# Mutating a minibinder against a RelE family toxin

The target is a type II toxin-antitoxin system RelE family toxin from Verrucomicrobiaceae.

Target sequence: MRSIVFHRRAAKYLSRMPRERAIQVRDALREVAGLANIADHPDIKPMSGNLTGWSRLRVGSYRAILTVIEIDNVLYVDALGPRGDIYKG

Starting binder sequence: EEEYEFYKEILTTFVDEKTAEKFVKVLKKFSPEEAQEAFKEVLSVLDKVDDEDEEKEKELLVKAIEKFIKENQ

Backbone model:
């Protein structure tokens, strides 16, 4: 199982979330962290363009932007926000 | 139990692991609802600082955690 590491902006967003929603995000992140290939998760989609190499995880009305740092065995969470605001094209 | 580990994971973004562990150990004395309120209150000190001042954020959070621990031993 990978360690979960947060960018400061994602950590701050999590700290402000209602408890029920933060628990949903926690559980989803731990599911992803347990996967050898995160693309196997049904709510993960790869990103494209300037964000190639990153993935988007859907958790209800929220989205997390994340990637795997293989050398450190880390799931790195770069951003967390509502679906309408996170990297909208 | 898993909730307290998650609080620690969030906190180590800002402070060292030992500081985060001390805080979470005290949070375990509270109900889950009270622990979350304390967590949010302690983290709220970061709202007073520019997002780009990482050293100030760490300093304020360490002080808030130490105060919380002292008051709740």
């Amino acid at each position: 199982m990978r360690s979960i590491v947060f960018h400061r902006r994602a950590a701050k967003y999590l700290s402000r979330m209602p408890r029920e929603r933060a628990i949903q995000v926690r559980d989803a992140l731990r599911e992803v962290a347990g996967l050898a290939n995160i693309a196997d998760h049904p709510d993960i989609k790869p990103m494209s363009g300037n964000l190639t190499g990153w993935s988007r995880l859907r958790v209800g009305s929220y989205r997390a932007i994340l990637t795997v740092i293989e050398i450190d065995n880390v799931l790195y969470v770069d951003a967390l926000g509502p679906r309408g605001d996170i990297y909208k094209g | 139990e898993e909730e307290y580990e998650f609080y620690k994971e969030i906190l180590t973004t800002f402070v060292d692991e030992k500081t985060a562990e001390k805080f979470v150990k005290v949070l375990k004395k509270f109900s889950p609802e009270e622990a979350q309120e304390a967590f949010k209150e302690v983290l709220s000190v970061l709202d007073k600082v520019d997002d780009e001042d990482e050293e100030k954020e760490k300093e304020l959070l360490v002080k808030a955690i130490e105060k919380f621990i002292k008051e709740n031993q």

All structures were generated by computer, and every effect on binding is a prediction from those models rather than a measurement.

## Round 1: F14G/E57D

F14G/E57D gave a large predicted loss relative to the starting design, which remained the template. In the binder's first helix, F14 had rested against target R8, A11 and K12, whereas glycine made no lasting contact. In the fourth helix, E57 had formed salt bridges with target R8 and K12, and the shorter aspartate reached only R8. Both mutations withdrew contacts from the same patch, so either could have been responsible.

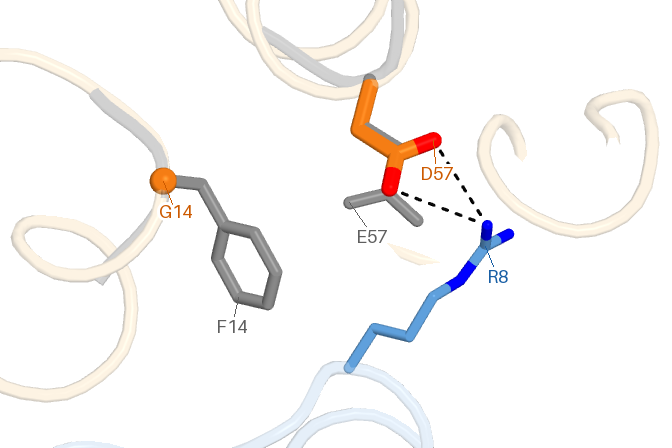
E57D and F14G near target R8, with the old binder overlaid on the new pose; old side chains are gray, new ones orange and target residues blue. Here and below, any dashes link polar atoms that lie close in one sampled model; the description keeps to bonds found in a majority of the models.

## Round 2: I10V/F39W

I10V/F39W was expected to hurt binding and was dropped. Binder I10, in the first helix, had touched target F6, A11 and L14. Valine, one carbon smaller, no longer reached L14. In the third helix, tryptophan lay against target S15 just as F39 had. Poorer filling of the nonpolar patch was a plausible cause, although the bulkier tryptophan may have contributed.

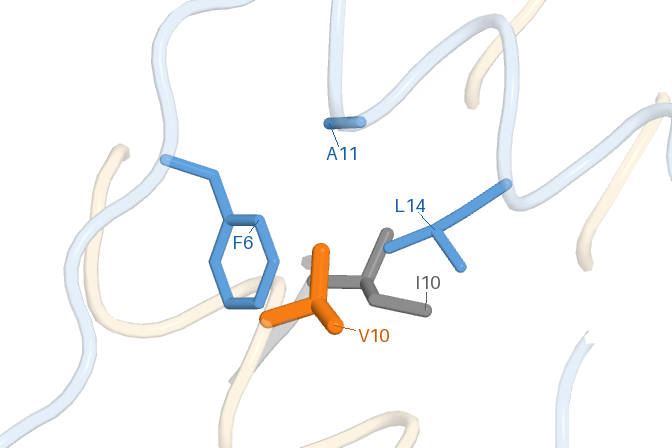
I10V with target F6, A11 and L14.

## Round 3: E5L/T13I

E5L/T13I was predicted to destabilize the complex severely. Both positions lay in the binder's first helix, where E5 had only grazed target R30 and T13 had sat against target R8 and A11. The variant could not be placed reliably on the target, so its contacts offered no explanation.

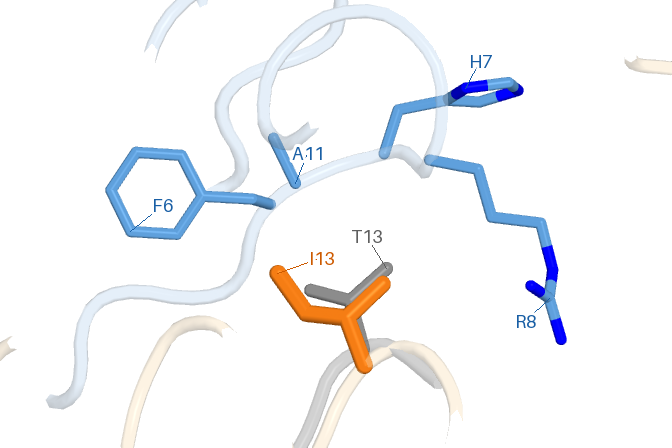
T13I with target F6, H7, R8 and A11.

## Round 4: F14D/F39S

A large predicted loss followed F14D/F39S, and no dependable binding mode emerged. The binder gave up two aromatic rings, one against target R8, A11 and K12 and the other against target S15. Aspartate might seem a natural partner for arginine and lysine, but their long stems also offer nonpolar surface, which a ring probably covered better.

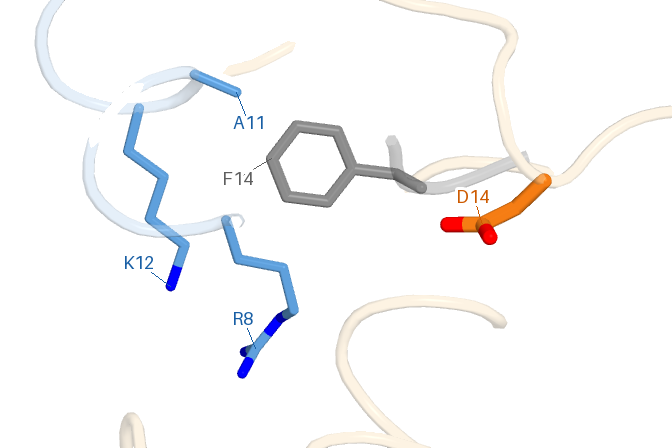
F14D with target R8, A11 and K12, the variant overlaid on the earlier design's pose.

## Round 5: E9W/K40V

E9W/K40V was predicted to weaken binding sharply. Binder E9, in the first helix, had formed a salt bridge with target R30, while K40, in the third, had skimmed the target from S15 to P18. The variant's position was too uncertain to show whether either new side chain fitted.

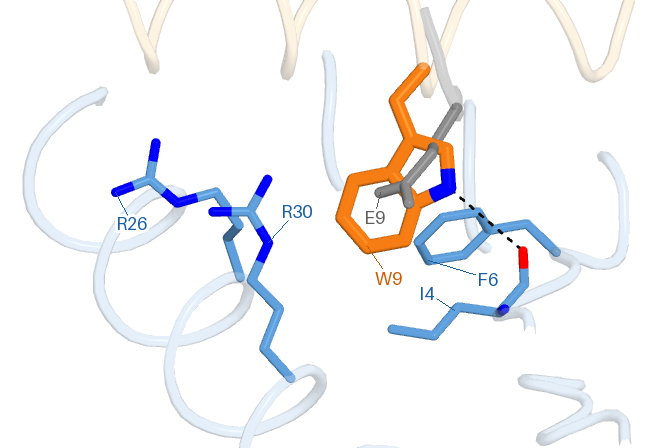
E9W with target I4, F6, R26 and R30.

## Round 6: E9W/D51E

E9W/D51E was predicted to be harmful, though less so than the previous pair. Binder W9 traded the salt bridge with target R30 for packing against target I4, F6 and R26, while the binder's own F6 lost touch with target F6 and met A22. In a binder loop, E51 kept the backbone hydrogen bond that D51 had made to target R8 but lost the salt bridge with K12. The added packing apparently did not offset these changes, and the template stood.

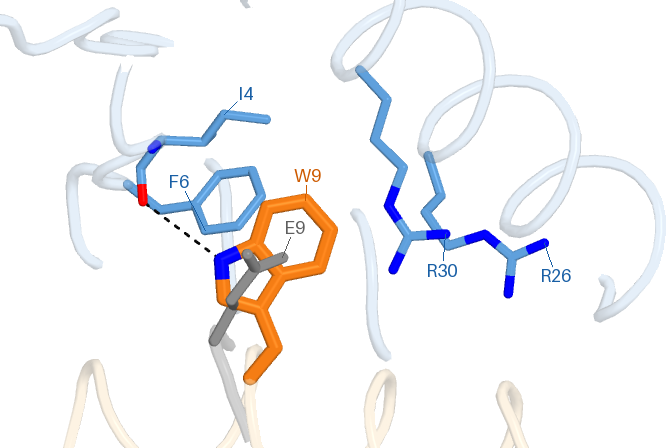
E9W beside target I4, F6, R26 and R30.

## Round 7: L43Q/E57K

L43Q/E57K was expected to hurt badly, and the model found no reliable arrangement of the two chains. Binder L43, in the third helix, had covered target S15, and glutamine made that position polar. Lysine at 57 put a positive charge where glutamate had paired with target R8 and K12. Repulsion was a likely contributor, but its share could not be separated.

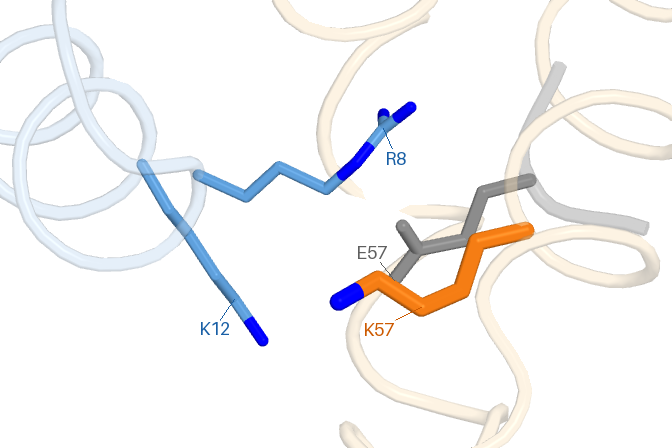
E57K with target R8 and K12.

## Round 8: E2W/F6R

The prediction for E2W/F6R was a steep loss, with no trustworthy pose. Binder E2, in the N-terminal loop, had made a backbone hydrogen bond to target R30 and sat near the like-charged target D27. Binder F6, in the first helix, had nestled against target F6, L14 and R26. Arginine probably suited this site poorly, bringing charge to nonpolar residues and to another arginine.

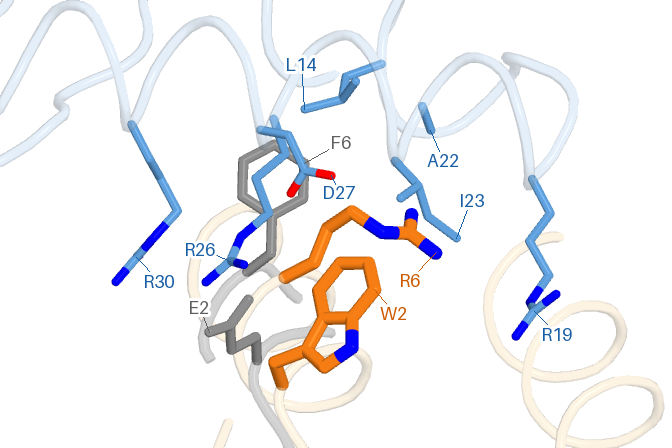
F6R and E2W with target L14, R19, A22, I23, R26, D27 and R30.

## Round 9: F6Q/K40R

F6Q/K40R was predicted to destabilize the complex greatly, again leaving the binder's placement unresolved. K40R preserved the charge of a peripheral binder residue, whereas F6Q removed the ring that met target F6, L14 and R26. Together with round 8, this suggested a need for nonpolar bulk at binder position 6, although neither round changed it alone.

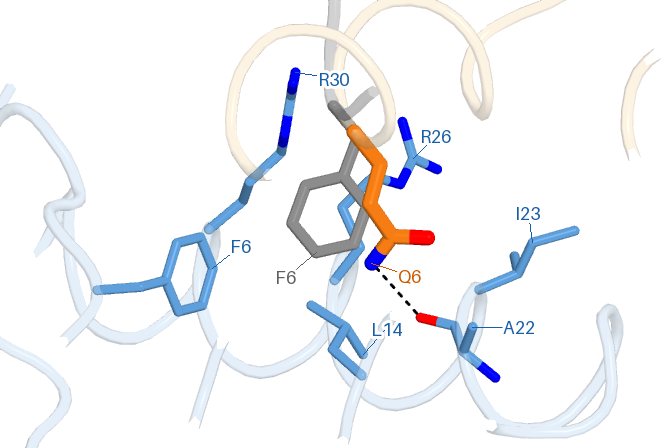
F6Q with target F6, L14, A22, I23, R26 and R30.

## Round 10: T13W/D51Y

T13W/D51Y brought a heavy predicted loss and no credible docking. Binder T13 had lain against target R8 and A11, where tryptophan may have been too large. Tyrosine at 51 removed the charge that had paired with target K12. Either change could have mattered, and the starting design was still the template.

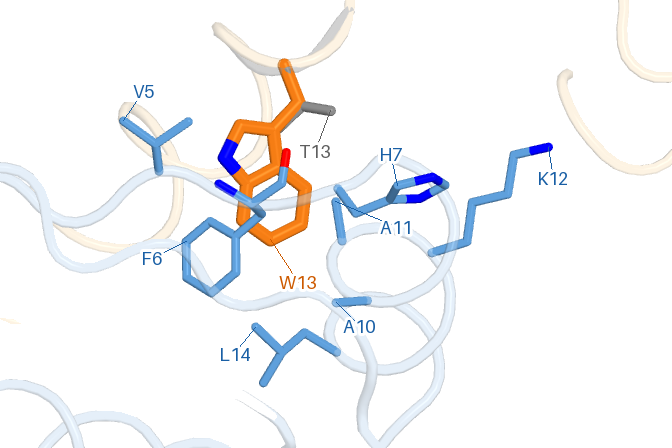
T13W with target V5, F6, H7, A10, A11, K12 and L14, the variant overlaid on the earlier design's pose.

## Round 11: E2S/E9L

E2S/E9L was predicted to strengthen binding and became the new template. Binder S2 retained the backbone hydrogen bond to target R30 while removing a negative charge near target D27. Binder L9 gave up the salt bridge with R30 and settled against I4 and F6 on a target strand. Tryptophan had reached these residues in round 6, but leucine did so without dislodging binder F6 from target F6. Better nonpolar fit and relief of repulsion could both have helped.

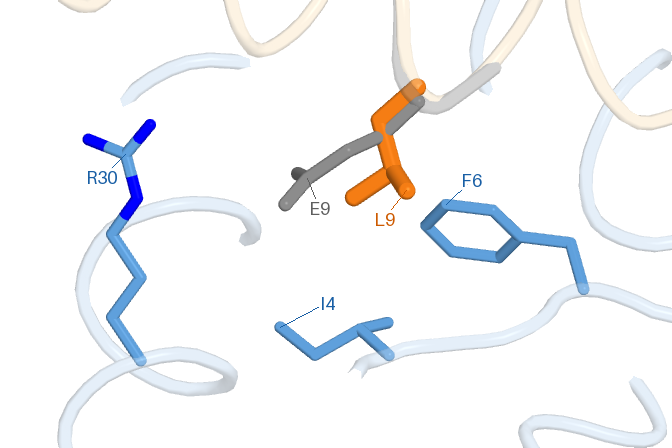
E9L with target I4, F6 and R30.

## Round 12: Q36H/K40N

Q36H/K40N produced a large predicted gain, and both mutations were carried into the template. In the binder's third helix, Q36 had simply leaned on target R19. Histidine packed against target P18 and R19 and hydrogen-bonded to the backbone of M17 and R19, its ring supplying both a flat surface and polar nitrogens.

Binder K40 had rested on target R16 in the previous template, whereas asparagine only brushed S15, R16 and M17. Removing a positive charge beside R16 may have helped too, although that alone could not account for every result, since the uncharged valine had been part of a predicted loss in round 5.

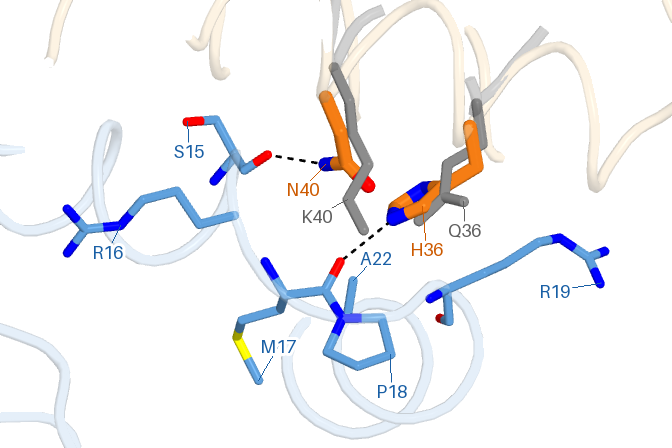
Q36H and K40N with target S15, R16, M17, P18, R19 and A22.

## Round 13: D47E/E59K

D47E/E59K was predicted to be harmless but offered no advantage, so it was not kept. In the binder's third helix, D47 had formed a salt bridge with target R16, and glutamate packed against that residue instead. Position 59, in the fourth helix, had no persistent target contact with either charge, which probably explained why the reversal was tolerated.

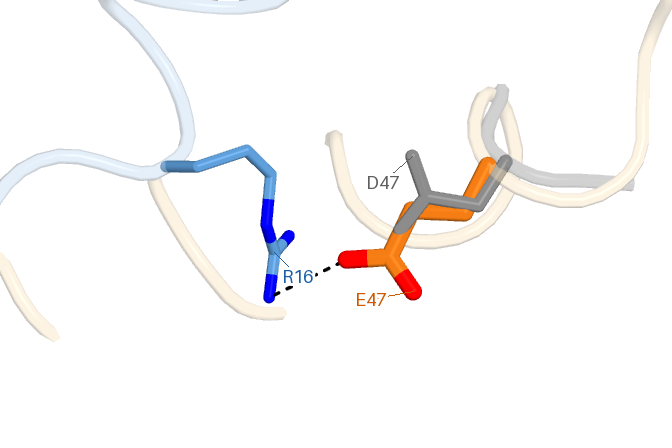
D47E with target R16.

## Round 14: F39M/E57K

F39M/E57K was predicted to weaken binding greatly. Binder M39 lost the contact with target S15, and K57 lost the salt bridges with target R8 and K12. Elsewhere, binder F14 parted from K12, and H36 lost its packing on target P18 and its hydrogen bond to the R19 backbone. A new salt bridge from binder D47 to K12 was evidently too little compensation.

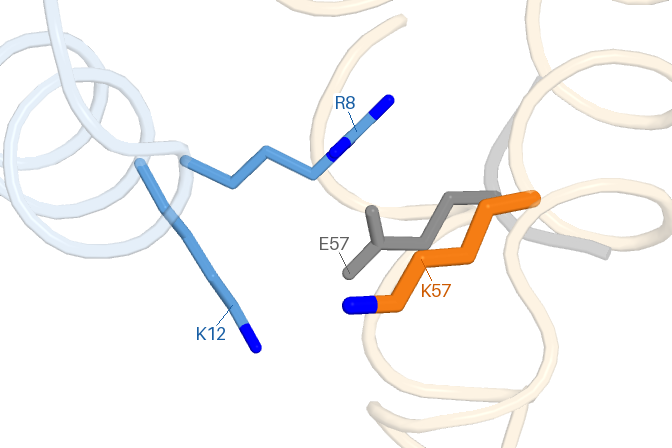
E57K beside target R8 and K12.

## Round 15: F14I/L43H

A large predicted loss came with F14I/L43H. Binder I14 only grazed target R8, where phenylalanine had covered R8, A11 and K12. Binder H43 actually added contacts, packing against target K12 and S15 and hydrogen-bonding to S15. The missing ring was the likelier cause, in keeping with rounds 1 and 4, though a cost from burying histidine could not be excluded.

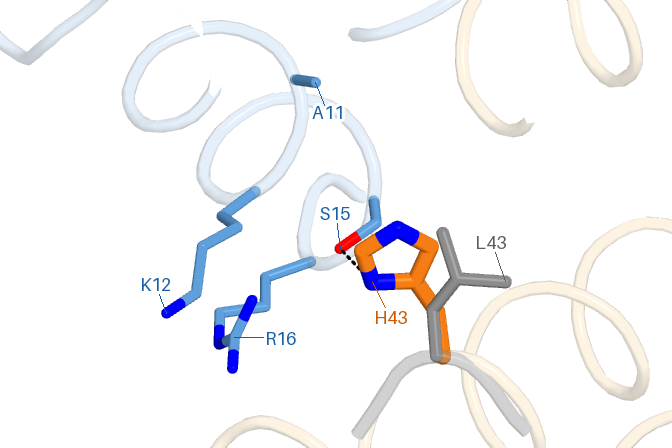
L43H with target A11, K12, S15 and R16.

## Round 16: P32L/D47E

P32L/D47E left predicted binding essentially unchanged, and the template was retained. In the binder's third helix, leucine made fuller contact with target R19 than proline had. Binder E47 again exchanged the salt bridge with target R16 for packing. Two neutral results with D47E suggested that this particular salt bridge was replaceable.

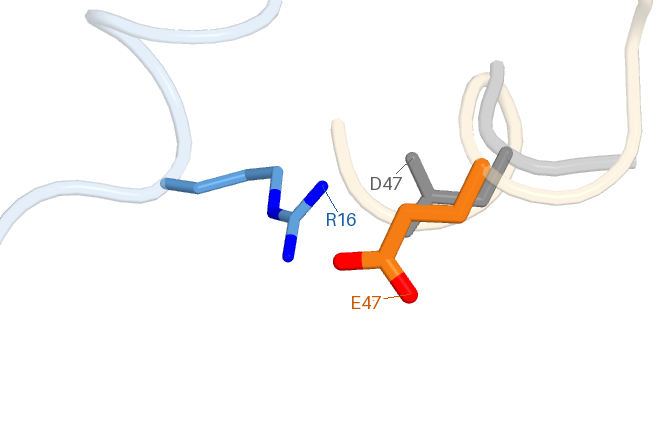
D47E beside target R16.

## Round 17: E3Q/I10R

E3Q/I10R was expected to hurt severely, and the variant had no well-defined pose. Glutamine removed the charge behind the salt bridge from binder E3, in the first helix, to target R19. Arginine placed a long, charged side chain where binder I10 had met target A11 and L14. Both changes plausibly worked against the local chemistry.

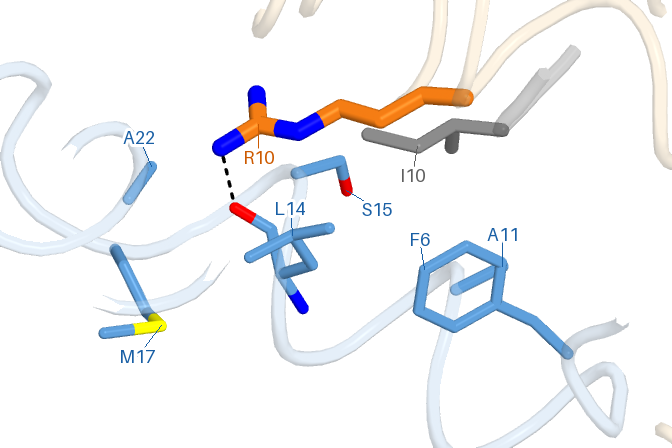
I10R with target F6, A11, L14, S15, M17 and A22.

## Round 18: P32F/L43K

P32F/L43K was predicted to be very harmful and was discarded. Binder F32, like proline, scarcely reached target R19. Binder K43 still packed on target S15 and added a hydrogen bond to its backbone, but brought positive charge to a basic helix. Binder F6 lost target F6, I10 lost target A11, and H36 lost its bond to the target M17 backbone, suggesting a disturbance across the interface.

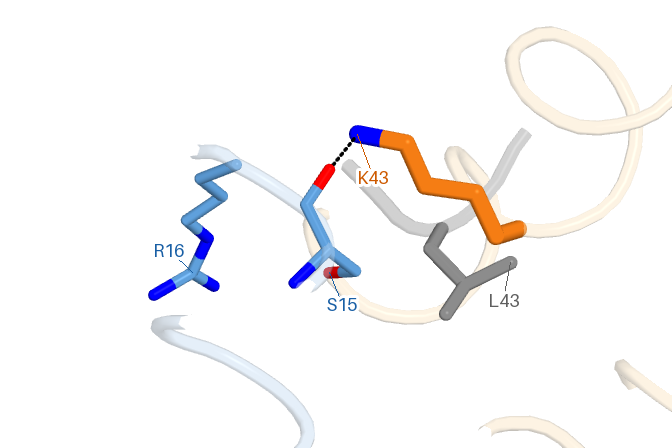
L43K with target S15 and R16.

## What the target wants from a binder

The best design was the round 12 template, carrying E2S/E9L/Q36H/K40N. It had a confidently modelled interface and a large predicted gain over the start.

Final binder sequence: ESEYEFYKLILTTFVDEKTAEKFVKVLKKFSPEEAHEAFNEVLSVLDKVDDEDEEKEKELLVKAIEKFIKENQ

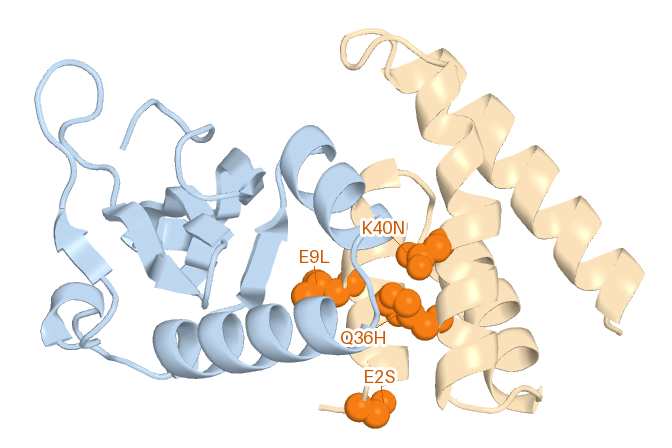
The final complex, with the target pale blue, the binder pale orange and the side chains that differ from the start as orange spheres.

Because mutations came in pairs, the preferences of single positions remained inferences. The predictions favored a nonpolar face on the binder's first helix: F6 against target F6, L14 and R26, L9 against I4 and F6, I10 against A11 and L14, and F14 against R8, A11 and K12, with a compact T13 alongside. On the third helix they favored binder F39 and L43 over target S15, and H36 bonding to the backbone of target M17 and R19, accompanied by a neutral N40.

Around this core, the predictions favored acidic binder residues facing the target's basic ones: E3 for R19, D51 for K12, and E57 for both R8 and K12. Binder position 47 accepted either acid, while a neutral serine suited position 2, near target D27.

The changes to avoid, on these predictions, were removing the rings at binder positions 6, 14 or 39, shortening I10, enlarging T13, and placing positive charge at 6, 10, 43 or 57. Extra hydrogen bonds or packing did not bring a predicted gain when established contacts were lost along the way.